# Recognition of GemA by a helical minibinder

A tryptophan on a helix near the end of the chain marks this binding site on the regulatory protein GemA from Acetobacteraceae. Nonpolar side chains, several arginines and a glutamate keep it company, and a 74-residue minibinder is set against them. All structures and binding outcomes here are computational predictions, not measurements.

Target sequence: MMADNRKGRYAKLSIARKELCLDEDAFRDRLERETGKRSMRQMSIAELDKVLDGFKKDGFRPARRPAVSSRPEVRKVFALWKELAPALRSGGTRESLRAFVKRMVGVDDPNFLSGSQAGVVIEALKAWEKRIHE

Starting binder: SDEEDGVDESELAPEVQAAYLALLRYLRNSPRLRRYVRDVRRLVRMMFEHSGGDARALLQLVRGLAETFRAIFQ

The predicted pose of the binder on its target:
Amino acid sequence: MMADNRKGRYAKLSIARKELCLDEDAFRDRLERETGKRSMRQMSIAELDKVLDGFKKDGFRPARRPAVSSRPEVRKVFALWKELAPALRSGGTRESLRAFVKRMVGVDDPNFLSGSQAGVVIEALKAWEKRIHE
Amino acid sequence: SDEEDGVDESELAPEVQAAYLALLRYLRNSPRLRRYVRDVRRLVRMMFEHSGGDARALLQLVRGLAETFRAIFQ
Repeated sequence: MMADNRKGRYAKLSIARKELCLDEDAFRDRLERETGKRSMRQMSIAELDKVLDGFKKDGFRPARRPAVSSRPEVRKVFALWKELAPALRSGGTRESLRAFVKRMVGVDDPNFLSGSQAGVVIEALKAWEKRIHE
Repeated sequence: SDEEDGVDESELAPEVQAAYLALLRYLRNSPRLRRYVRDVRRLVRMMFEHSGGDARALLQLVRGLAETFRAIFQ
């Protein structure tokens, strides 16, 4: 039995929700509409695949959608960090971004930023980027 | 000029206020960092408004900014 198959599908659906900017209620309503179930843990593998296929019809294309993430503000954080990478001692790794975010607003990963916290982080990164290009 | 950018410093908890004013002084006295004073004031105001003035959140932000200016961009 390959438990990773279910976990991998959960991860893909989580990414699809984020990429399509669905809030929790919209996501659960979509699951219920497609399968009659509001929780991924209640679904068979076939039901998970059916929901994922439905998201693909709605434009979820993670392999072909450049600069796309579930939340535009989080995408902006990653993009700005990448732009700063050549100037950073850390080399612009995901781990160094986590450390920066944790230090600035107390959040463990950029995906956990609130909209307001992301705004603070974005403005800080913009200010730093501006200095580098002067 | 100042009225649109920053928090009223007297509304900050004492330890936040001390750290915040020290950060602003550091930036003002550093020729390459002086232009970030307005940005930092805006960032602290944003966090104040978002957190309802939460001292822990504000202190976290101020200390994080200070470390960043001293460690990464010098």

The tryptophan is GemA's W128. At the start, binder residues L65, T68 and F69 of helix 3 rest against it, as does F73 in the tail. The binder's helix 2 runs along target residues V120, E123, A124, A127 and R131.

## Q60E and T68L

The Q60E/T68L mutant is predicted to engage GemA less strongly than the starting design. Binder Q60 originally hydrogen-bonds to the backbone of target K102 and R103, while T68 lies against target F100 and W128. The mutant cannot be placed reliably. Glutamate lacks glutamine's hydrogen-bond donor and leucine is bulkier than threonine, so either substitution could be responsible.

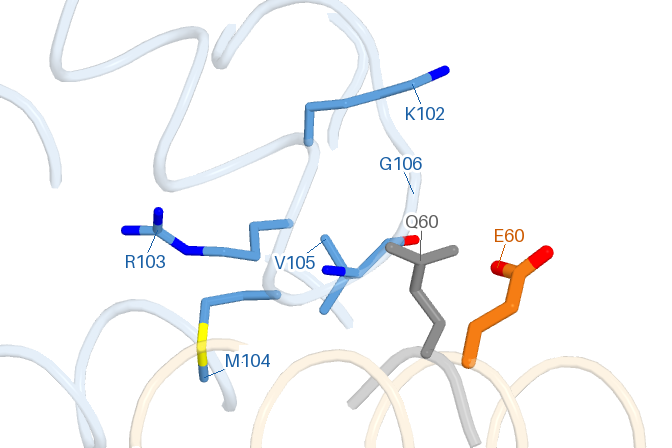
Q60E beside target residues K102 to G106, with the old side chain gray, the new one orange and the target's residues blue. These views use one predicted model apiece and draw its polar contacts as dashes; the description keeps to bonds found in a majority of the models.

## G64W and T68L

The G64W/T68L mutant is dropped, as its computed binding is worse. Binder G64 only grazes target R103 and M104, and T68 sits one turn along helix 3. Enlarging both may crowd that face of the helix, although there is no dependable pose to confirm it.

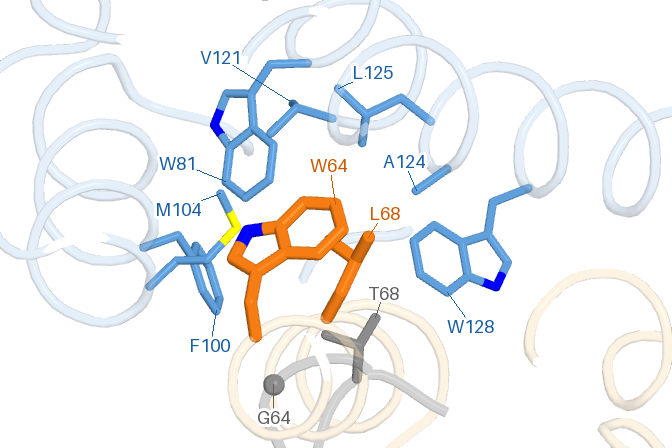
G64W and T68L among target residues including F100, M104 and W128.

## I72L and F73I

With I72L and F73I, the modelled grip is looser than before. Binder I72 initially brushes target L88, and F73 leans on target W128 and I132. Losing the aromatic ring may matter, but the new contacts are uncertain and the two effects cannot be separated.

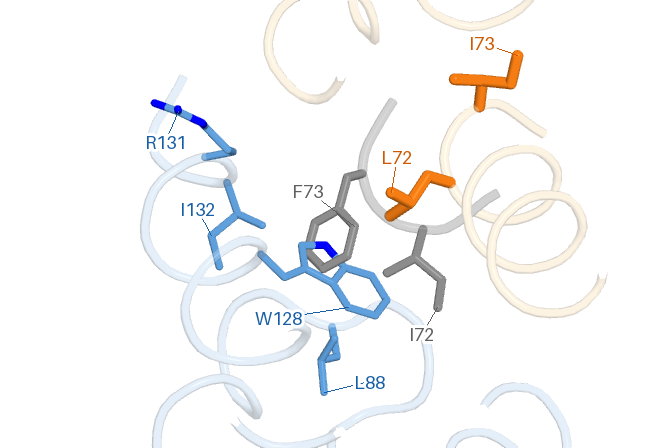
I72L and F73I near target L88, W128, R131 and I132.

## G64W

Introduced alone into the starting design, G64W impairs predicted binding. Glycine's faint contact with target R103 and M104 gives way to an unresolved pose. The absence of a side chain here plausibly lets helix 3 approach GemA more closely than an indole ring would allow.

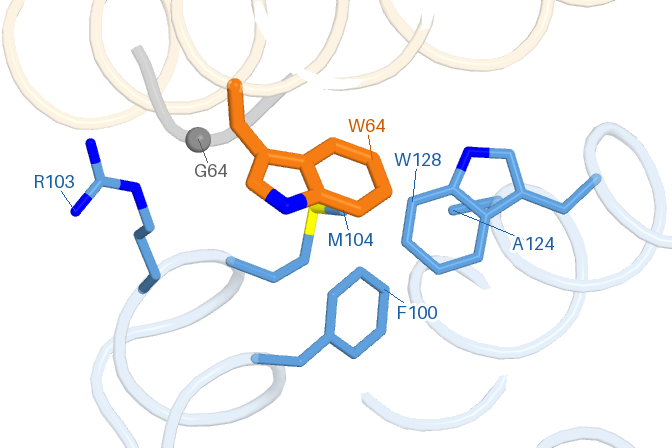
G64W with target F100, R103, M104, A124 and W128.

## D39N

The D39N mutant is expected to engage the target less strongly than the starting design. Binder D39, in helix 2, rests on target A127, whereas the mutant finds no convincing placement. Asparagine has nearly the shape of aspartate, which suggests that the negative charge matters, perhaps because target R131 is nearby.

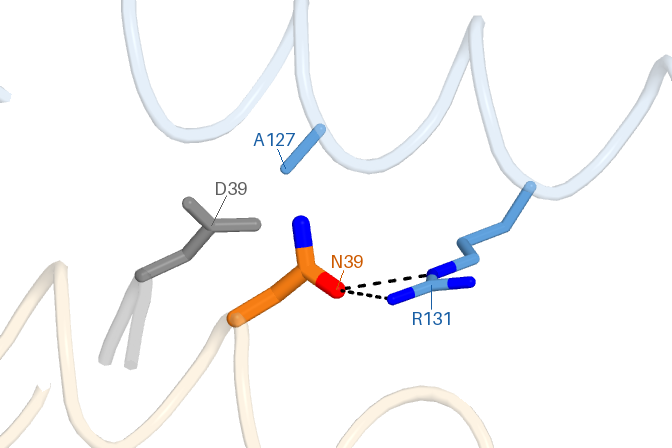
D39N next to target A127 and R131.

## L61F and A71S

The L61F/A71S mutant is a keeper, with far better predicted binding, and becomes the best design so far. In helix 3, L61 scarcely reaches target M104 and V120, but F61 settles against both. Binder S71 only skims target R89, losing the backbone hydrogen bond that A71 makes. Binder Q60 also loses its packing with target V105 and G106, and binder E67 its salt bridge to target R103.

Better filling of a nonpolar patch by the larger ring could outweigh these losses. That remains an inference, since neither substitution is tested alone.

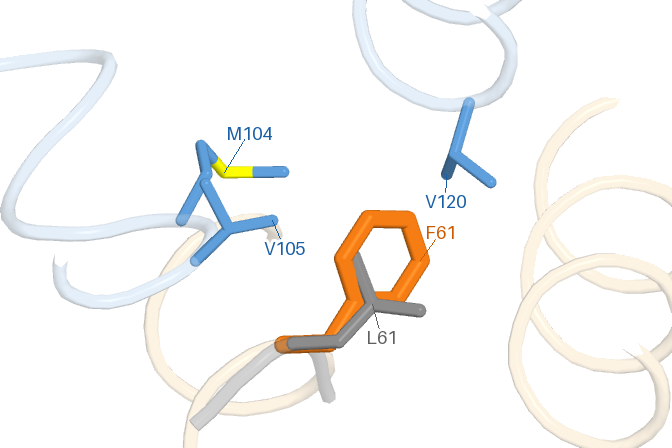
L61F with target M104, V105 and V120.

## D39W

The D39W mutant's computed grip is far looser than that of the best design so far. Aspartate fits against target A127, while the tryptophan version has no trustworthy pose. Both the added bulk and the lost charge may contribute.

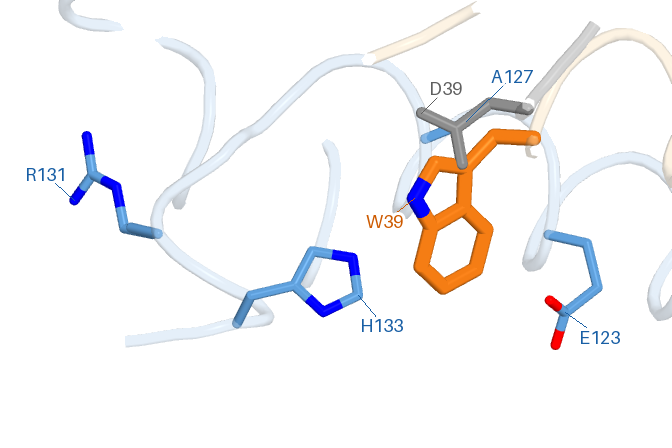
D39W near target E123, A127, R131 and H133.

## M46R and F73I

Swapped into the best design so far, M46R and F73I weaken modelled binding. Binder M46 spans target V120 and E123; arginine forms a salt bridge with E123 but lets go of V120. Meanwhile, binder R42 loses its own bridge to E123, and binder T68 parts from target F100. Binder I73 meets target W128 more fully than F73 does. The new ion pair may simply displace an existing one, at the cost of nonpolar contact.

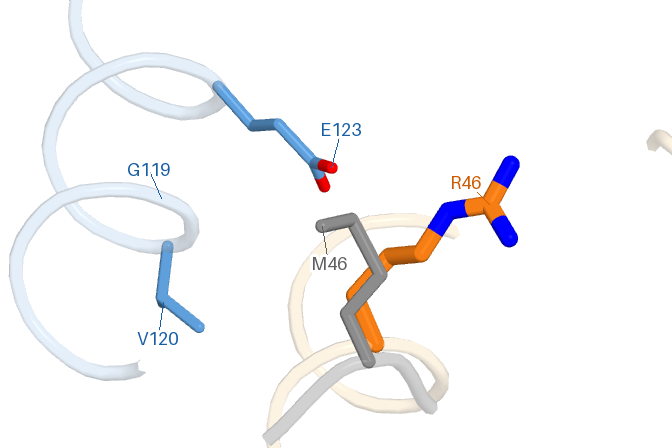
M46R beside target G119, V120 and E123.

## R42P

The R42P mutant is predicted to engage GemA far less strongly than the best design so far. It removes the arginine that pairs with target E123, and no reliable arrangement emerges. Proline also lacks a backbone amide hydrogen and may distort helix 2.

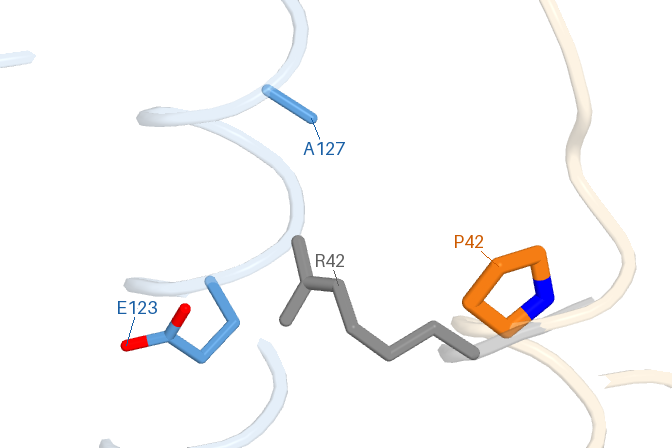
R42P with target E123 and A127.

## Y36M

Y36M is set aside, since it is expected to bind worse. At this helix 2 position, tyrosine and methionine both touch target A127, W128 and R131, so the contacts do not explain the difference. A rigid, flat ring may cover that surface better than a flexible chain.

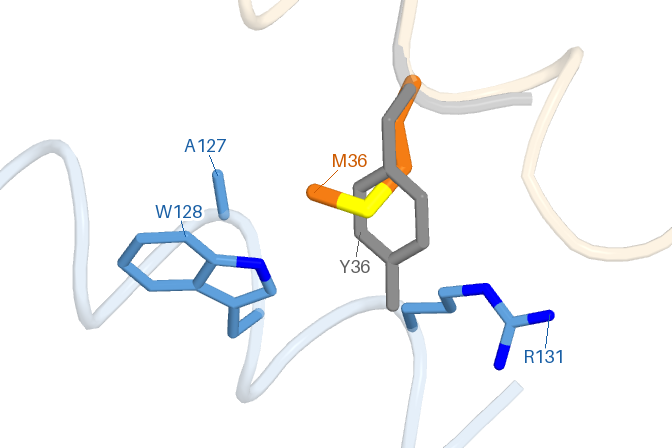
Y36M alongside target A127, W128 and R131.

## F73L

The F73L mutant's predicted hold is looser than before. Yet leucine in the binder's tail nestles against target W128, which F73 only grazes in the best design so far. The contacts leave this result unexplained.

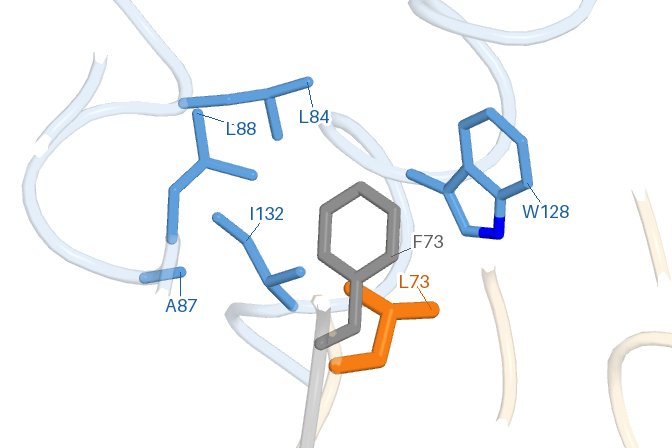
F73L among target residues including L88, W128 and I132.

## R42Y and G64W

Added together, R42Y and G64W greatly impair computed binding. The mutant, whose placement is uncertain, gives up the charge that pairs with target E123 and adds bulk near target R103 and M104. G64W is already unfavorable alone in the starting design, so the tyrosine's share is unknown.

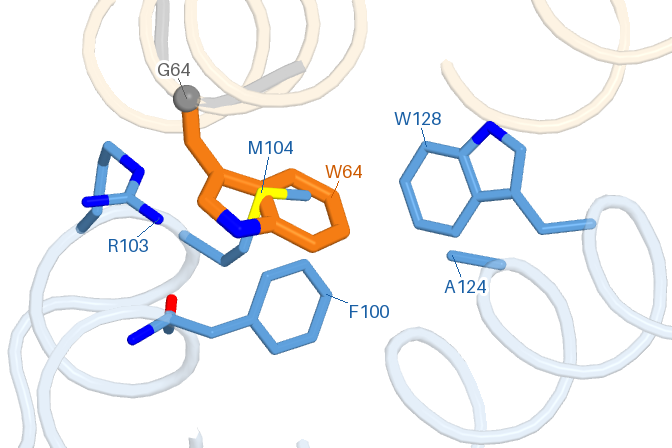
G64W, laid onto the earlier design's pose, with target F100, R103, M104, A124 and W128.

## L65I

The L65I mutant is modelled as engaging the target less strongly than the best design so far. Binder L65 reaches both target M104 and W128, whereas isoleucine keeps only M104. Binder L43 gains contact with W128, apparently without making up the loss. The two isomers differ in where they branch, so shape probably matters here beyond hydrophobicity.

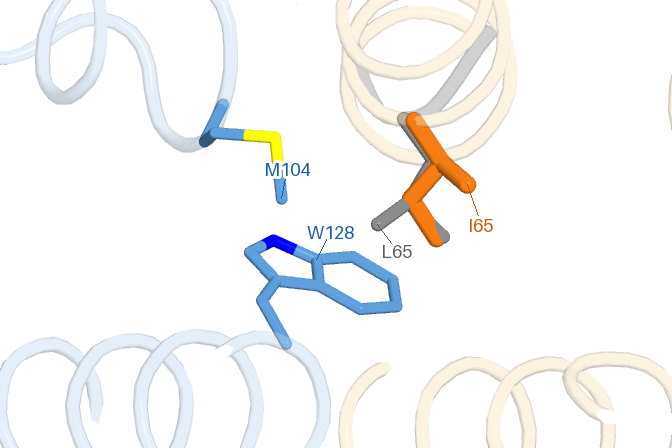
L65I with target M104 and W128.

## D39I and R42M

The D39I/R42M mutant is discarded, with far worse predicted binding and no credible pose. Before substitution, binder D39 touches target A127 and binder R42 pairs with target E123. Making both nonpolar probably leaves helix 2 poorly matched to a charged stretch of GemA.

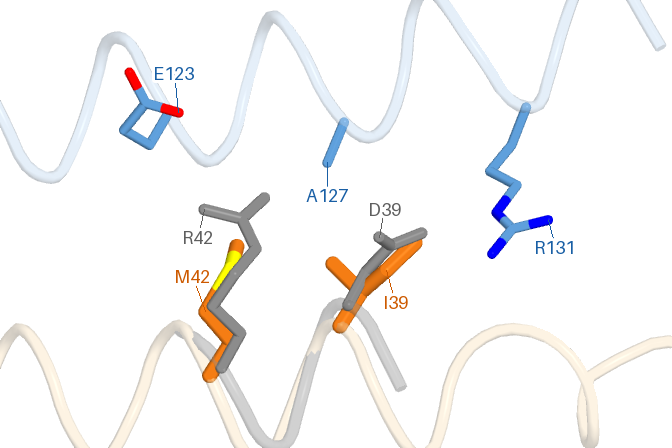
D39I and R42M near target E123, A127 and R131.

## I72E

The I72E mutant's computed grip is far tighter, making it the best design so far. At the end of helix 3, isoleucine offers only packing against target L88. Glutamate retains this and hydrogen-bonds to the backbone of target R89 and S90 and to the S90 side chain, while its own backbone bonds to that of R89. Binder Q60 also regains target V105, and binder T68 gains a hydrogen bond to target R103.

Loops often expose backbone amides that a carboxylate can gather. Glutamate seems to anchor the helix end in this way, with its methylene groups preserving nonpolar contact.

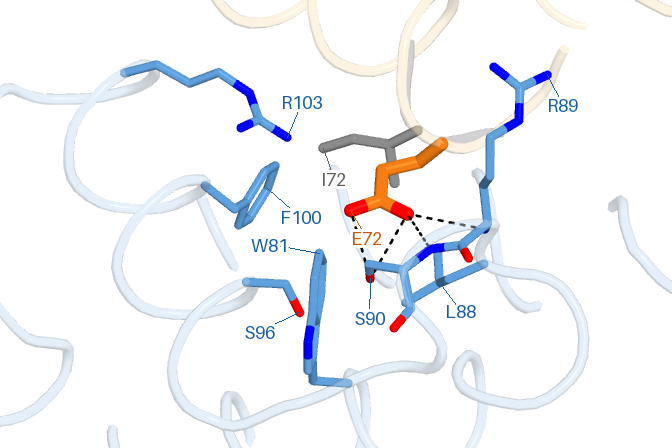
I72E with target residues including L88, R89, S90 and R103.

## D39E

Swapped into the design carrying I72E, D39E leaves predicted binding about the same and is not retained. Binder D39 now both rests on target A127 and forms a salt bridge with target R131. Glutamate keeps these contacts and adds a bridge to target K130. That pair may earn little because water competes for the charges and the longer chain loses more freedom.

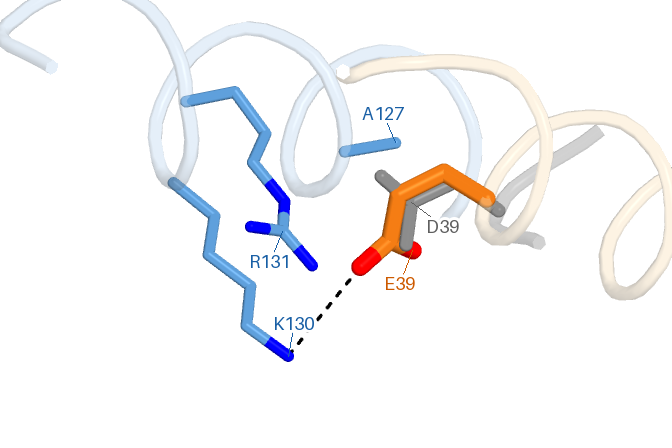
D39E beside target A127, K130 and R131.

## The resulting design

The best design overall carries L61F, A71S and I72E, and is predicted to bind far better than the start.

Final binder: SDEEDGVDESELAPEVQAAYLALLRYLRNSPRLRRYVRDVRRLVRMMFEHSGGDARALLQFVRGLAETFRSEFQ

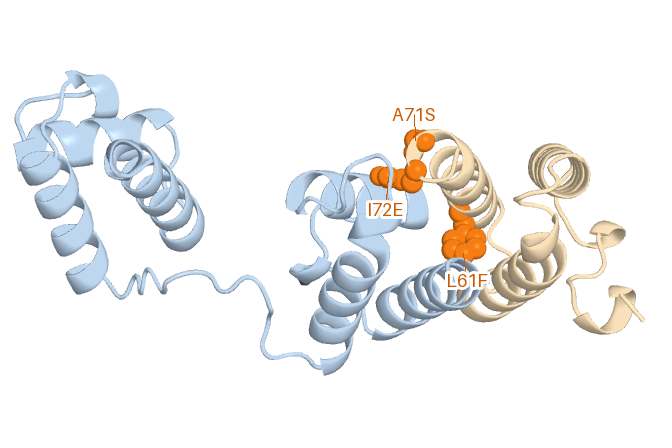
The whole final complex, with GemA pale blue, the binder pale orange and the L61F, A71S and I72E side chains as orange spheres.

## What GemA asks of a binder

The predictions favor a closely fitted nonpolar face on binder helix 3: F61 against target M104 and V120 (tested only together with S71), leucine rather than isoleucine at 65, and T68 and F69 against target W128. Aromatic rings at binder positions 36 and 73 fare better than the aliphatic replacements tried. On helix 2, L43, M46 and M47 extend the packing across target V120 to A124.

Around this core, they favor specific polar partners: glutamate at binder position 72 for the target's L88 to S90 loop, arginine at 42 for target E123, and either acidic residue at 39 near target R131. They argue against tryptophan in place of binder G64, proline at 42 and neutral replacements at 39. They also caution against judging a substitution by one new contact, since an added salt bridge or closer packing can accompany unchanged or weaker predicted binding.